# Shaping a minibinder against a plant glutaredoxin

A cysteine at the start of a helix, the second of an adjacent pair, marks this site on a glutaredoxin domain-containing protein from asterids. A serine-rich loop lies just before it, and another helix runs nearby. The binder is a helical minibinder of 78 residues. All structures and outcomes here come from computer prediction, and none has been confirmed by experiment.

Target sequence: MVIVTRLVANKAVVIFSKSSCCICHSIRTLICSFGANPTVYELDEHPDGQLIERELKALGCKPCIPSVFIGQELIGGANEIMSMHLRGHLVPMLIKERAIWL

Starting binder: SEEEKFIASFRDAFEFAKDFKKEAPTSEQYRKIFRLLSKSAEKLLEKKVKDARLYRRIRRKFKALYEKYKKEIDELLA

Co-folded model of the target and the binder:
Amino acid sequence: MVIVTRLVANKAVVIFSKSSCCICHSIRTLICSFGANPTVYELDEHPDGQLIERELKALGCKPCIPSVFIGQELIGGANEIMSMHLRGHLVPMLIKERAIWL
Amino acid sequence: SEEEKFIASFRDAFEFAKDFKKEAPTSEQYRKIFRLLSKSAEKLLEKKVKDARLYRRIRRKFKALYEKYKKEIDELLA
């Protein structure tokens, strides 16, 4: 929790990813398509990547990637983000947390 | 291997799309999910694989995988 809390601090959108993860890049692309500029941590390239994975799993992220934080709150993985998008809730949340501007 | 890692990742993405059909409200939205995942796979491959021989081998396998899942998805939507 210590490292993840620090990494998401003062960031509107954070995505924990791995460099070869297609689903992770799809979620990043979806969020970017609305004008957001997410901070992306590639865990396979991060010096603390294994520790971050343990913290994400302790938060209930299974699998640990992708894991998406909006407004410093864990929203979830690919299923949760895609479901939120299809129900029309993703863009309003991005606006509310000032990840995108009108 | 690097090749196996990418192919497994592409298969996982297509399985995600296929499993998500039950939650998608329309065929159009479902096809958009499939297109998003497919385009993301192509972009990821272009960005991460620099060796030309490896790239062509992975891309060929990706196209085969894409056609397989597209057929299965089309049958599910029929």
């Amino acid at each position: 929790m210590v490292i993840v809390t620090r990494l998401v601090a003062n960031k509107a959108v954070v995505i924990f990813s791995k460099s070869s993860c297609c689903i992770c890049h799809s979620i990043r692309t979806l969020i970017c398509s609305f004008g957001a500029n997410p901070t992306v941590y590639e865990l396979d390239e991060h010096p603390d990547g294994q520790l971050i994975e343990r913290e994400l799993k302790a938060l209930g992220c299974k699998p640990c990637i992708p894991s998406v934080f909006i407004g410093q709150e864990l929203i979830g993985g690919a299923n949760e983000i895609m479901s939120m998008h299809l129900r029309g809730h993703l863009v309003p949340m991005l606006i509310k947390e000032r990840a995108i501007w009108l | 291997s690097e090749e196996e890692k990418f192919i497994a990742s592409f298969r996982d993405a297509f399985e995600f799309a296929k499993d998500f059909k039950k939650e998608a409200p329309t065929s159009e939205q479902y096809r958009k999910i499939f297109r998003l995942l497919s385009k993301s796979a192509e972009k990821l491959l272009e960005k991460k694989v620099k060796d030309a021989r490896l790239y062509r081998r992975i891309r060929r396998k990706f196209k085969a995988l894409y056609e397989k899942y597209k057929k299965e998805i089309d049958e599910l939507l029929a």

Each design adds substitutions to the baseline, the best binder up to that point. Substitutions always refer to the binder.

## The binder's first and second helices

What does K5R/L37F do? Lys5, in the first helix, only grazes target Ser20, and Leu37, in the second, just reaches target Cys22, Ile23 and Ser26.

Result: The design is a better predicted binder and becomes the baseline. Phe37 packs against Ile23 and Ser26, while Arg5 stays marginal and binder Phe20 leaves target Asn79. The larger ring probably fills space that leucine leaves open, though neither substitution is tested alone.

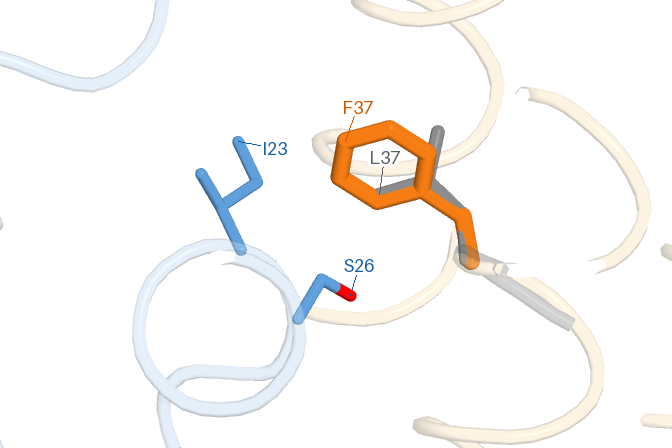
L37F beside target Ile23 and Ser26, with the old side chain gray, the new one orange and target residues blue. Dashes in these pictures mark polar contacts in a single prediction; the text counts only contacts that most of the models share.

How does K48R fare, where the second helix's Lys48 rests against Ser19 in the target's loop?

Result: It scores level with the baseline and is not kept. Arg48 hydrogen-bonds to the Ser19 backbone and forms salt bridges with target Glu42 and Glu45. These bonds may only repay the cost of drawing charged groups out of water.

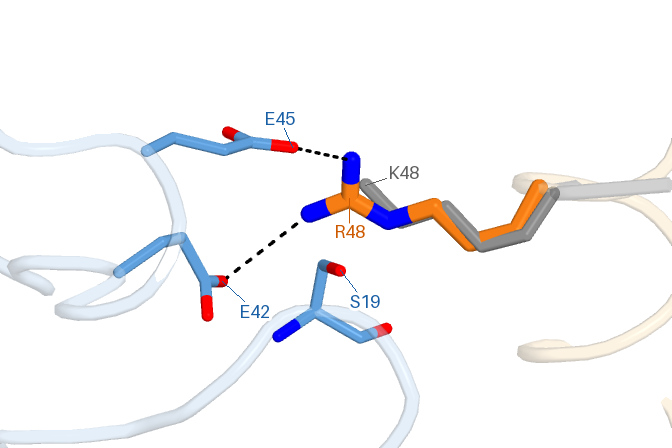
K48R with target Ser19, Glu42 and Glu45.

What follows from F16R/F20W/L44M? In the first helix, Phe16 covers target Ile23, Ala78, Asn79 and Met82, and Phe20 meets Met82 and Leu86. Leu44, in the second, lies on target Ser20, Cys22 and His25.

Result: The design scores far below the baseline. Arg16 keeps only Ile23, while Trp20 spreads over the patch Phe16 held and hydrogen-bonds to Asn79. Met44 adds target Cys21. Placing a charge on a largely nonpolar surface is a likely cost, although the three effects cannot be separated.

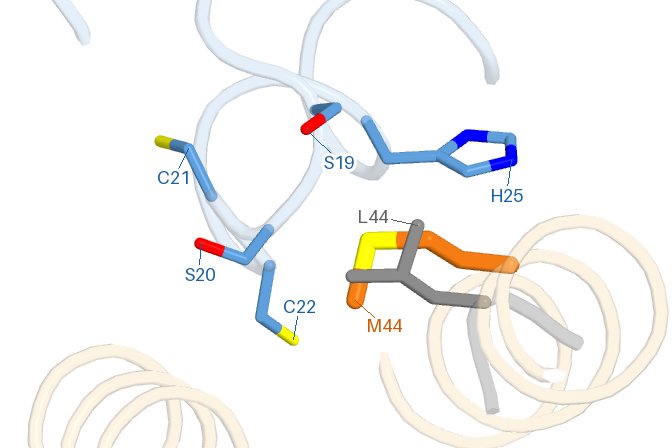
L44M with target Ser19, Ser20, Cys21, Cys22 and His25.

And S9Y/F20L/A41S? Ser9, in the first helix, hydrogen-bonds to the backbone of target Ser20 and Cys22. Phe20 rests on target Met82 and Leu86, and Ala41, in the second helix, brushes Cys22.

Result: This is a better predicted binder, and all three substitutions carry forward. Tyr9 lies across Ser20, Cys21 and Cys22, Ser41 packs on Cys22, and Leu20 keeps Met82. Closer packing around the cysteines may outweigh the lost hydrogen bonds, including one from binder Glu23 to target Ser83, but no single substitution can be credited.

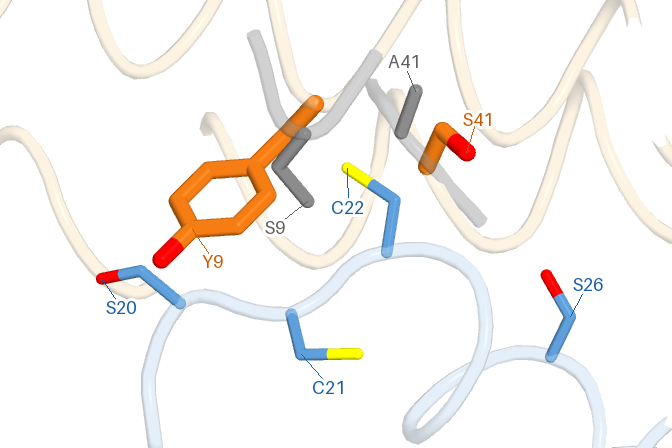
S9Y and A41S with target Ser20, Cys21, Cys22 and Ser26.

## The face opposite target Ile23

What happens with D12E/F16L? Asp12, in the first helix, skims target Ile23, while Phe16 spans Ile23, Ala78, Asn79 and Met82.

Result: Predicted binding is far poorer. Glu12 remains peripheral, Leu16 fails to reach Met82, and binder Phe37 loses Ile23. The ring at 16 probably both covers this patch and supports the packing next to it, which leucine seems too small to do.

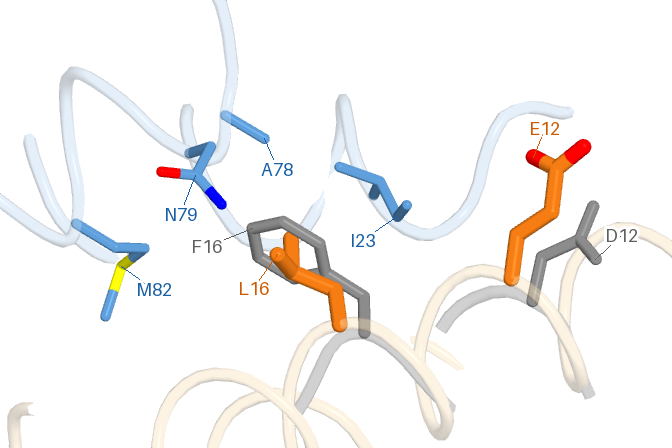
F16L and D12E with target Ile23, Ala78, Asn79 and Met82.

What if the ring moves one helical turn, through F37L/S41F? Phe37 now contacts target Ile23, Ser26 and Met82, and Ser41 sits against target Cys22.

Result: The design falls far below the baseline. Leu37 holds only Ser26. Phe41 touches Cys22, but binder Tyr9 and Phe10 both lose that cysteine. The move seems to leave a gap at one position and crowd the other.

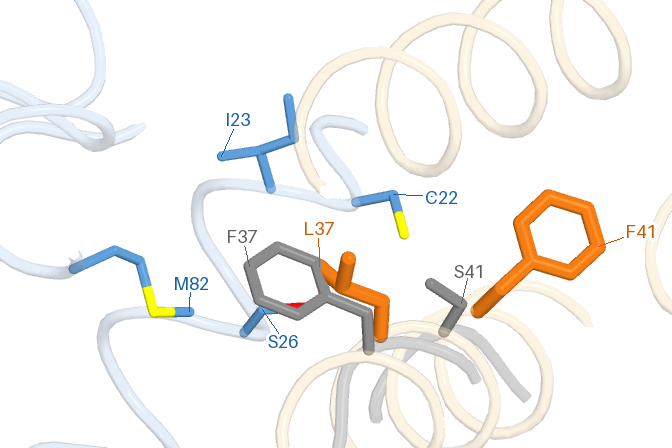
F37L and S41F with target Cys22, Ile23, Ser26 and Met82.

How does D12R/F37Y compare? It reverses the charge at Asp12, on the fringe of target Ile23, and adds a hydroxyl to the Phe37 ring that meets Ile23, Ser26 and Met82.

Result: It is a far poorer predicted binder, with no reliable placement on the target. A hydroxyl buried among nonpolar side chains could be responsible, but Arg12 cannot be ruled out.

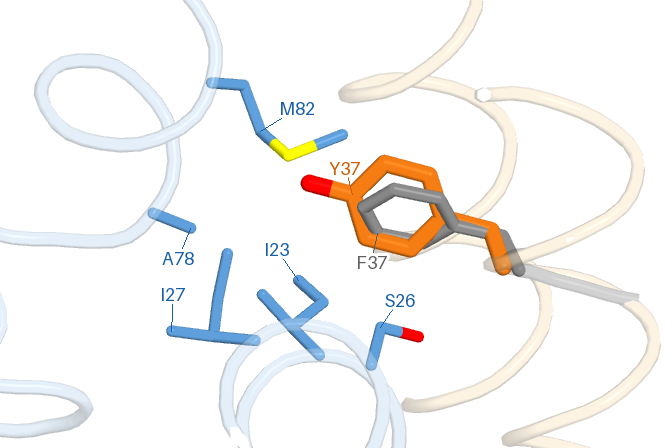
F37Y with target Ile23, Ser26, Ile27, Ala78 and Met82.

## The two ends of the interface

What comes of E23D/L44M? Glu23, late in the first helix, lies against target Ser83. At the opposite end, Leu44 contacts target Ser20, Cys22 and His25.

Result: The design scores below the baseline. The shorter Asp23 leaves Ser83 and only brushes target Leu86. Met44 loses His25, and binder Tyr9 loses target Cys21. Reduced reach at 23 and a looser fit at 44 are both plausible causes.

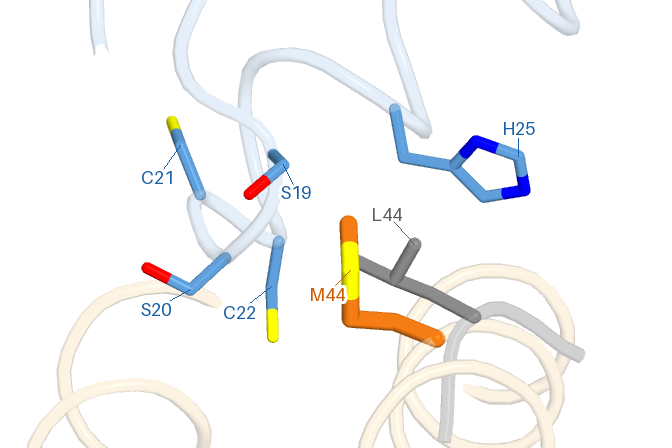
L44M beside target Ser19, Ser20, Cys21, Cys22 and His25.

What about L20Q/E23I/L44E? Leu20 touches target Met82, Glu23 touches target Ser83, and Leu44 covers target Ser20, Cys22 and His25.

Result: It ranks far below the baseline, and the modelled complex is too uncertain to interpret. Two packing leucines turn polar while a hydrogen-bonding side chain turns nonpolar, so any of the three could be mismatched.

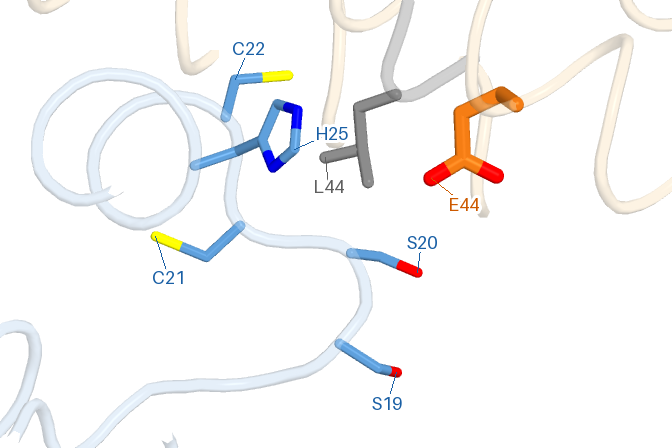
L44E, overlaid on the baseline's pose, with target Ser19, Ser20, Cys21, Cys22 and His25.

What does K47M do alone, given that Lys47, in the second helix, has no steady contact with the target?

Result: The design is a far poorer predicted binder and has no dependable docked position. Contacts do not explain this. The lysine might matter to the binder's own structure or surface charge.

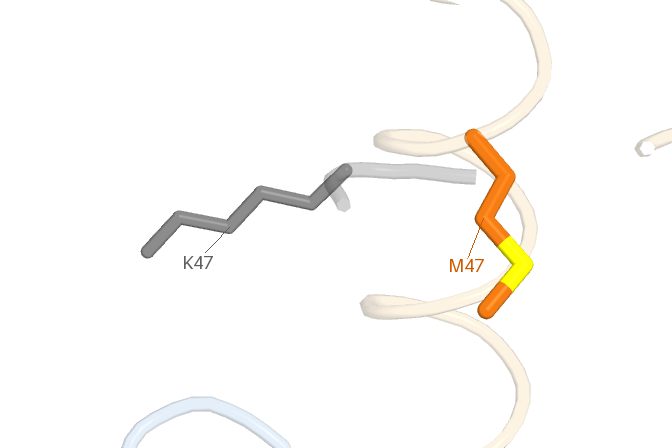
K47M, overlaid on the baseline's pose, with no target residue near enough to draw.

How does I33T fare? Ile33, in the second helix, packs against target Met82 and Leu86.

Result: It scores above the baseline and replaces it. Thr33 barely reaches either residue, but binder Glu23 regains its hydrogen bond to target Ser83 and binder Pro25 settles on Leu86. A smaller side chain may let this end of the binder seat more comfortably. Here the gain belongs to one substitution, even though it gives up direct packing.

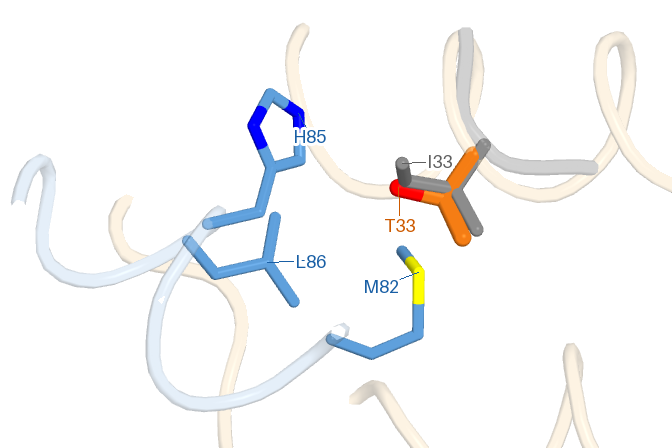
I33T with target Met82, His85 and Leu86.

What is the effect of E42R/K48R? The binder's Glu42, in the second helix, makes no lasting target contact, while Lys48 now hydrogen-bonds to target Ser19.

Result: Predicted binding is essentially unchanged, and the baseline stays. Arg42 is also out of contact, and Arg48 packs on Ser19 and bonds to its backbone. Either long, basic side chain seems adequate at 48.

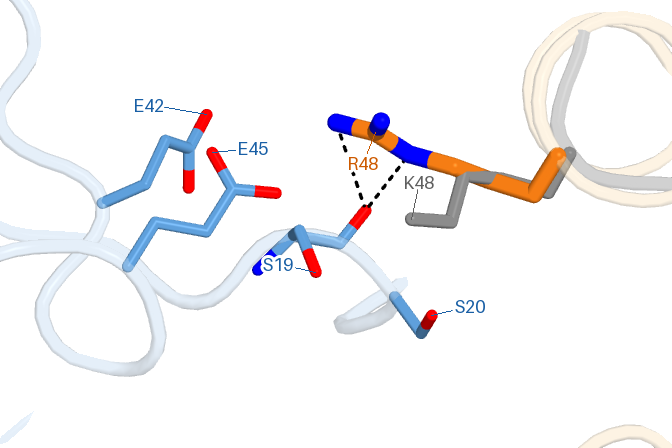
K48R with target Ser19, Ser20, Glu42 and Glu45.

What happens under T33W/F37S? Thr33 lightly touches target Met82 and Leu86, and Phe37 packs on target Ile23, Ser26 and Met82.

Result: The design scores far below the baseline, without a trustworthy pose. Serine probably leaves a hollow where the ring sat, and tryptophan may crowd a position where less bulk is favored.

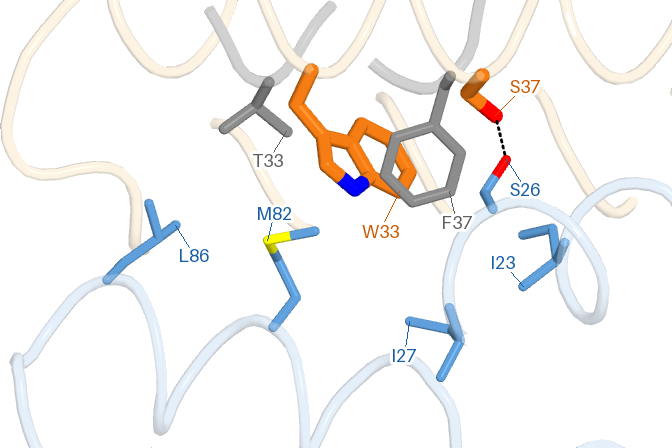
F37S and T33W with target Ile23, Ser26, Ile27, Met82 and Leu86.

And L20F/K47M/K48R? Leu20 meets target Met82, Lys47 has no regular partner, and Lys48 bonds to target Ser19.

Result: This is a far poorer predicted binder whose position on the target is unresolved. K47M has the same effect alone and K48R is neutral alone, so Met47 is the likeliest cause. Little can be concluded about Phe20.

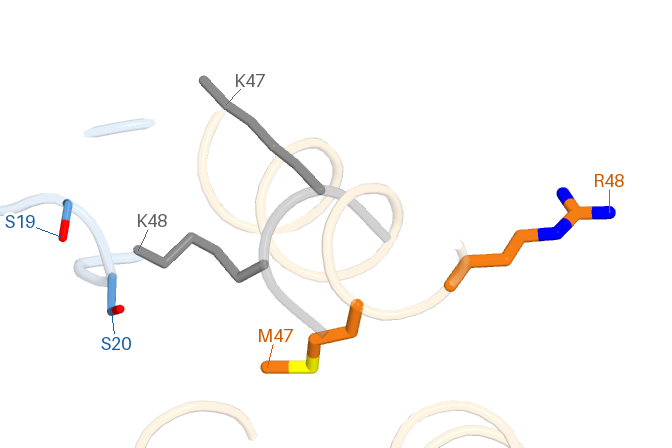
K48R and K47M, overlaid on the baseline's pose, with target Ser19 and Ser20.

What does P25K/S38A change? Pro25, in the loop between the binder's helices, rests on target Leu86. Ser38, in the second helix, has no steady target contact.

Result: The design roughly ties with the baseline and is set aside. Lys25 skims target Leu86 and Arg87, and Ala38 stays out of contact. Binder Gln29 now packs on Leu86, perhaps making up for the proline.

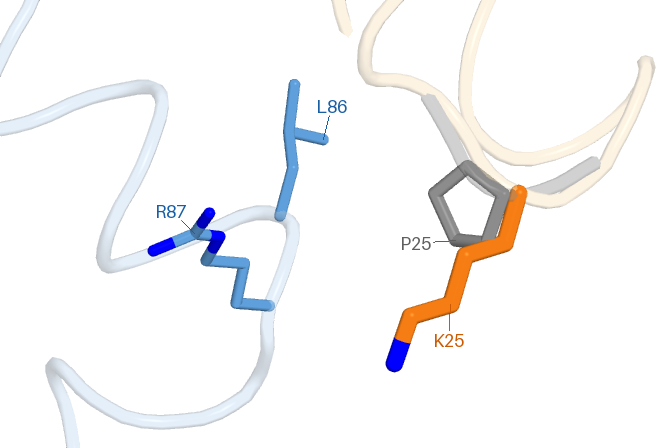
P25K with target Leu86 and Arg87.

## Around target Cys22 and Ser26

How does Y9S/S40G/K48R compare? Tyr9 packs on target Ser20 and Cys22, and Lys48 bonds to target Ser19. Ser40, in the second helix, lies against target His25, Ser26 and Thr29 and hydrogen-bonds to Ser26.

Result: It scores about the same, so the baseline stands. Ser9 recovers its bonds to the backbone of Ser20 and Cys22, and Arg48 again pairs with target Glu42 and Glu45. Gly40 hardly touches the target. Gains may offset losses, but neither Tyr9 nor the Ser40 hydrogen bond appears indispensable.

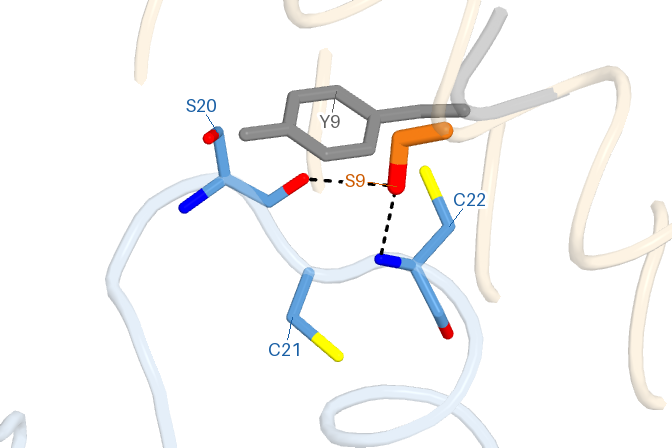
Y9S with target Ser20, Cys21 and Cys22.

What follows from L36T/L44V? In the second helix, Leu36 packs on target Thr29 and Leu30, and Leu44 on target Ser20, Cys22 and His25.

Result: The design is a poorer predicted binder. Thr36 loses both partners and only grazes Ser26, whereas Val44 keeps all three. Binder Tyr9 also loses Cys22, and Ser40 loses its bond to Ser26. The shorter side chains probably loosen the packing, most visibly at 36.

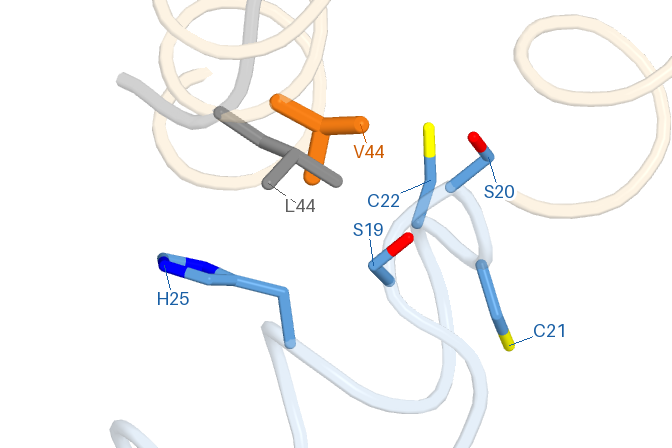
L44V with target Ser19, Ser20, Cys21, Cys22 and His25.

What comes of A13V/S40H/L44T? Ala13, in the first helix, just reaches target Cys22 and Ile23. Ser40 fits against target His25, Ser26 and Thr29, and Leu44 against Ser20, Cys22 and His25.

Result: It scores far below the baseline, and no convincing complex emerges. Valine and histidine may be too large for these close quarters, while threonine offers less nonpolar surface than leucine. Their separate shares are unknown.

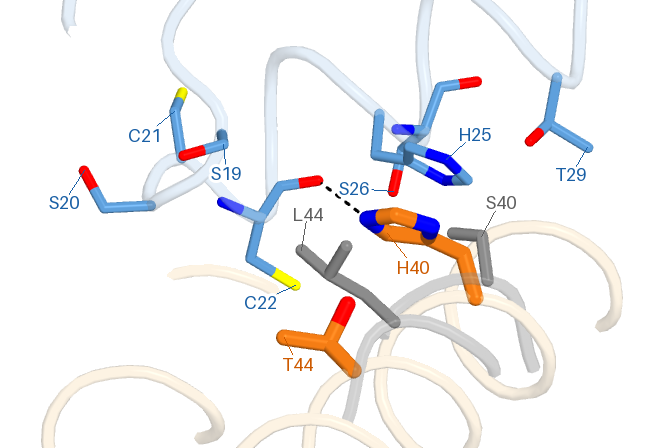
S40H and L44T with target Ser19, Ser20, Cys21, Cys22, His25, Ser26 and Thr29.

## What this target wants

The best design carries K5R/S9Y/F20L/I33T/L37F/A41S. It is a far better predicted binder than the starting design, and its interface is modelled with confidence.

Final binder: SEEERFIAYFRDAFEFAKDLKKEAPTSEQYRKTFRLFSKSSEKLLEKKVKDARLYRRIRRKFKALYEKYKKEIDELLA

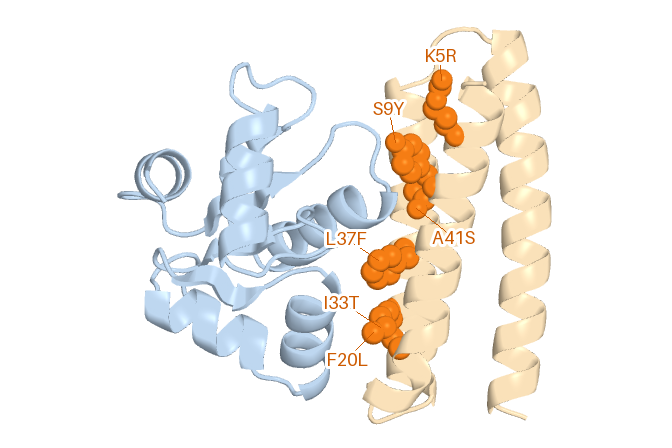
The final complex, with the target pale blue, the binder pale orange and side chains that differ from the start as orange spheres.

The predictions favor phenylalanines at binder positions 16 and 37, over the nonpolar surface formed by target Ile23 and Met82. They also favor leucines at 36, against target Thr29 and Leu30, and at 44, against target Ser20, Cys22 and His25. Every design that replaces one of these four scores lower, though always with other substitutions present.

Around target Cys22, the favored arrangement is Phe10 and a small Ser41, with either tyrosine for packing or serine for backbone hydrogen bonds at 9. Small side chains also seem to suit 13 and 40. Toward target Met82, Ser83 and Leu86, the predictions favor threonine over isoleucine at 33, accept leucine at 20, and lean toward a glutamate at 23 that can reach Ser83. Lysine or arginine serves at 48, and positions 25, 38 and 42 appear tolerant.

The predictions argue against shrinking the main nonpolar side chains or making them polar, against added bulk at 33, 40 or 41, and against methionine in place of Lys47, despite that lysine's lack of steady contact. Extra salt bridges at the edge bring no predicted gain.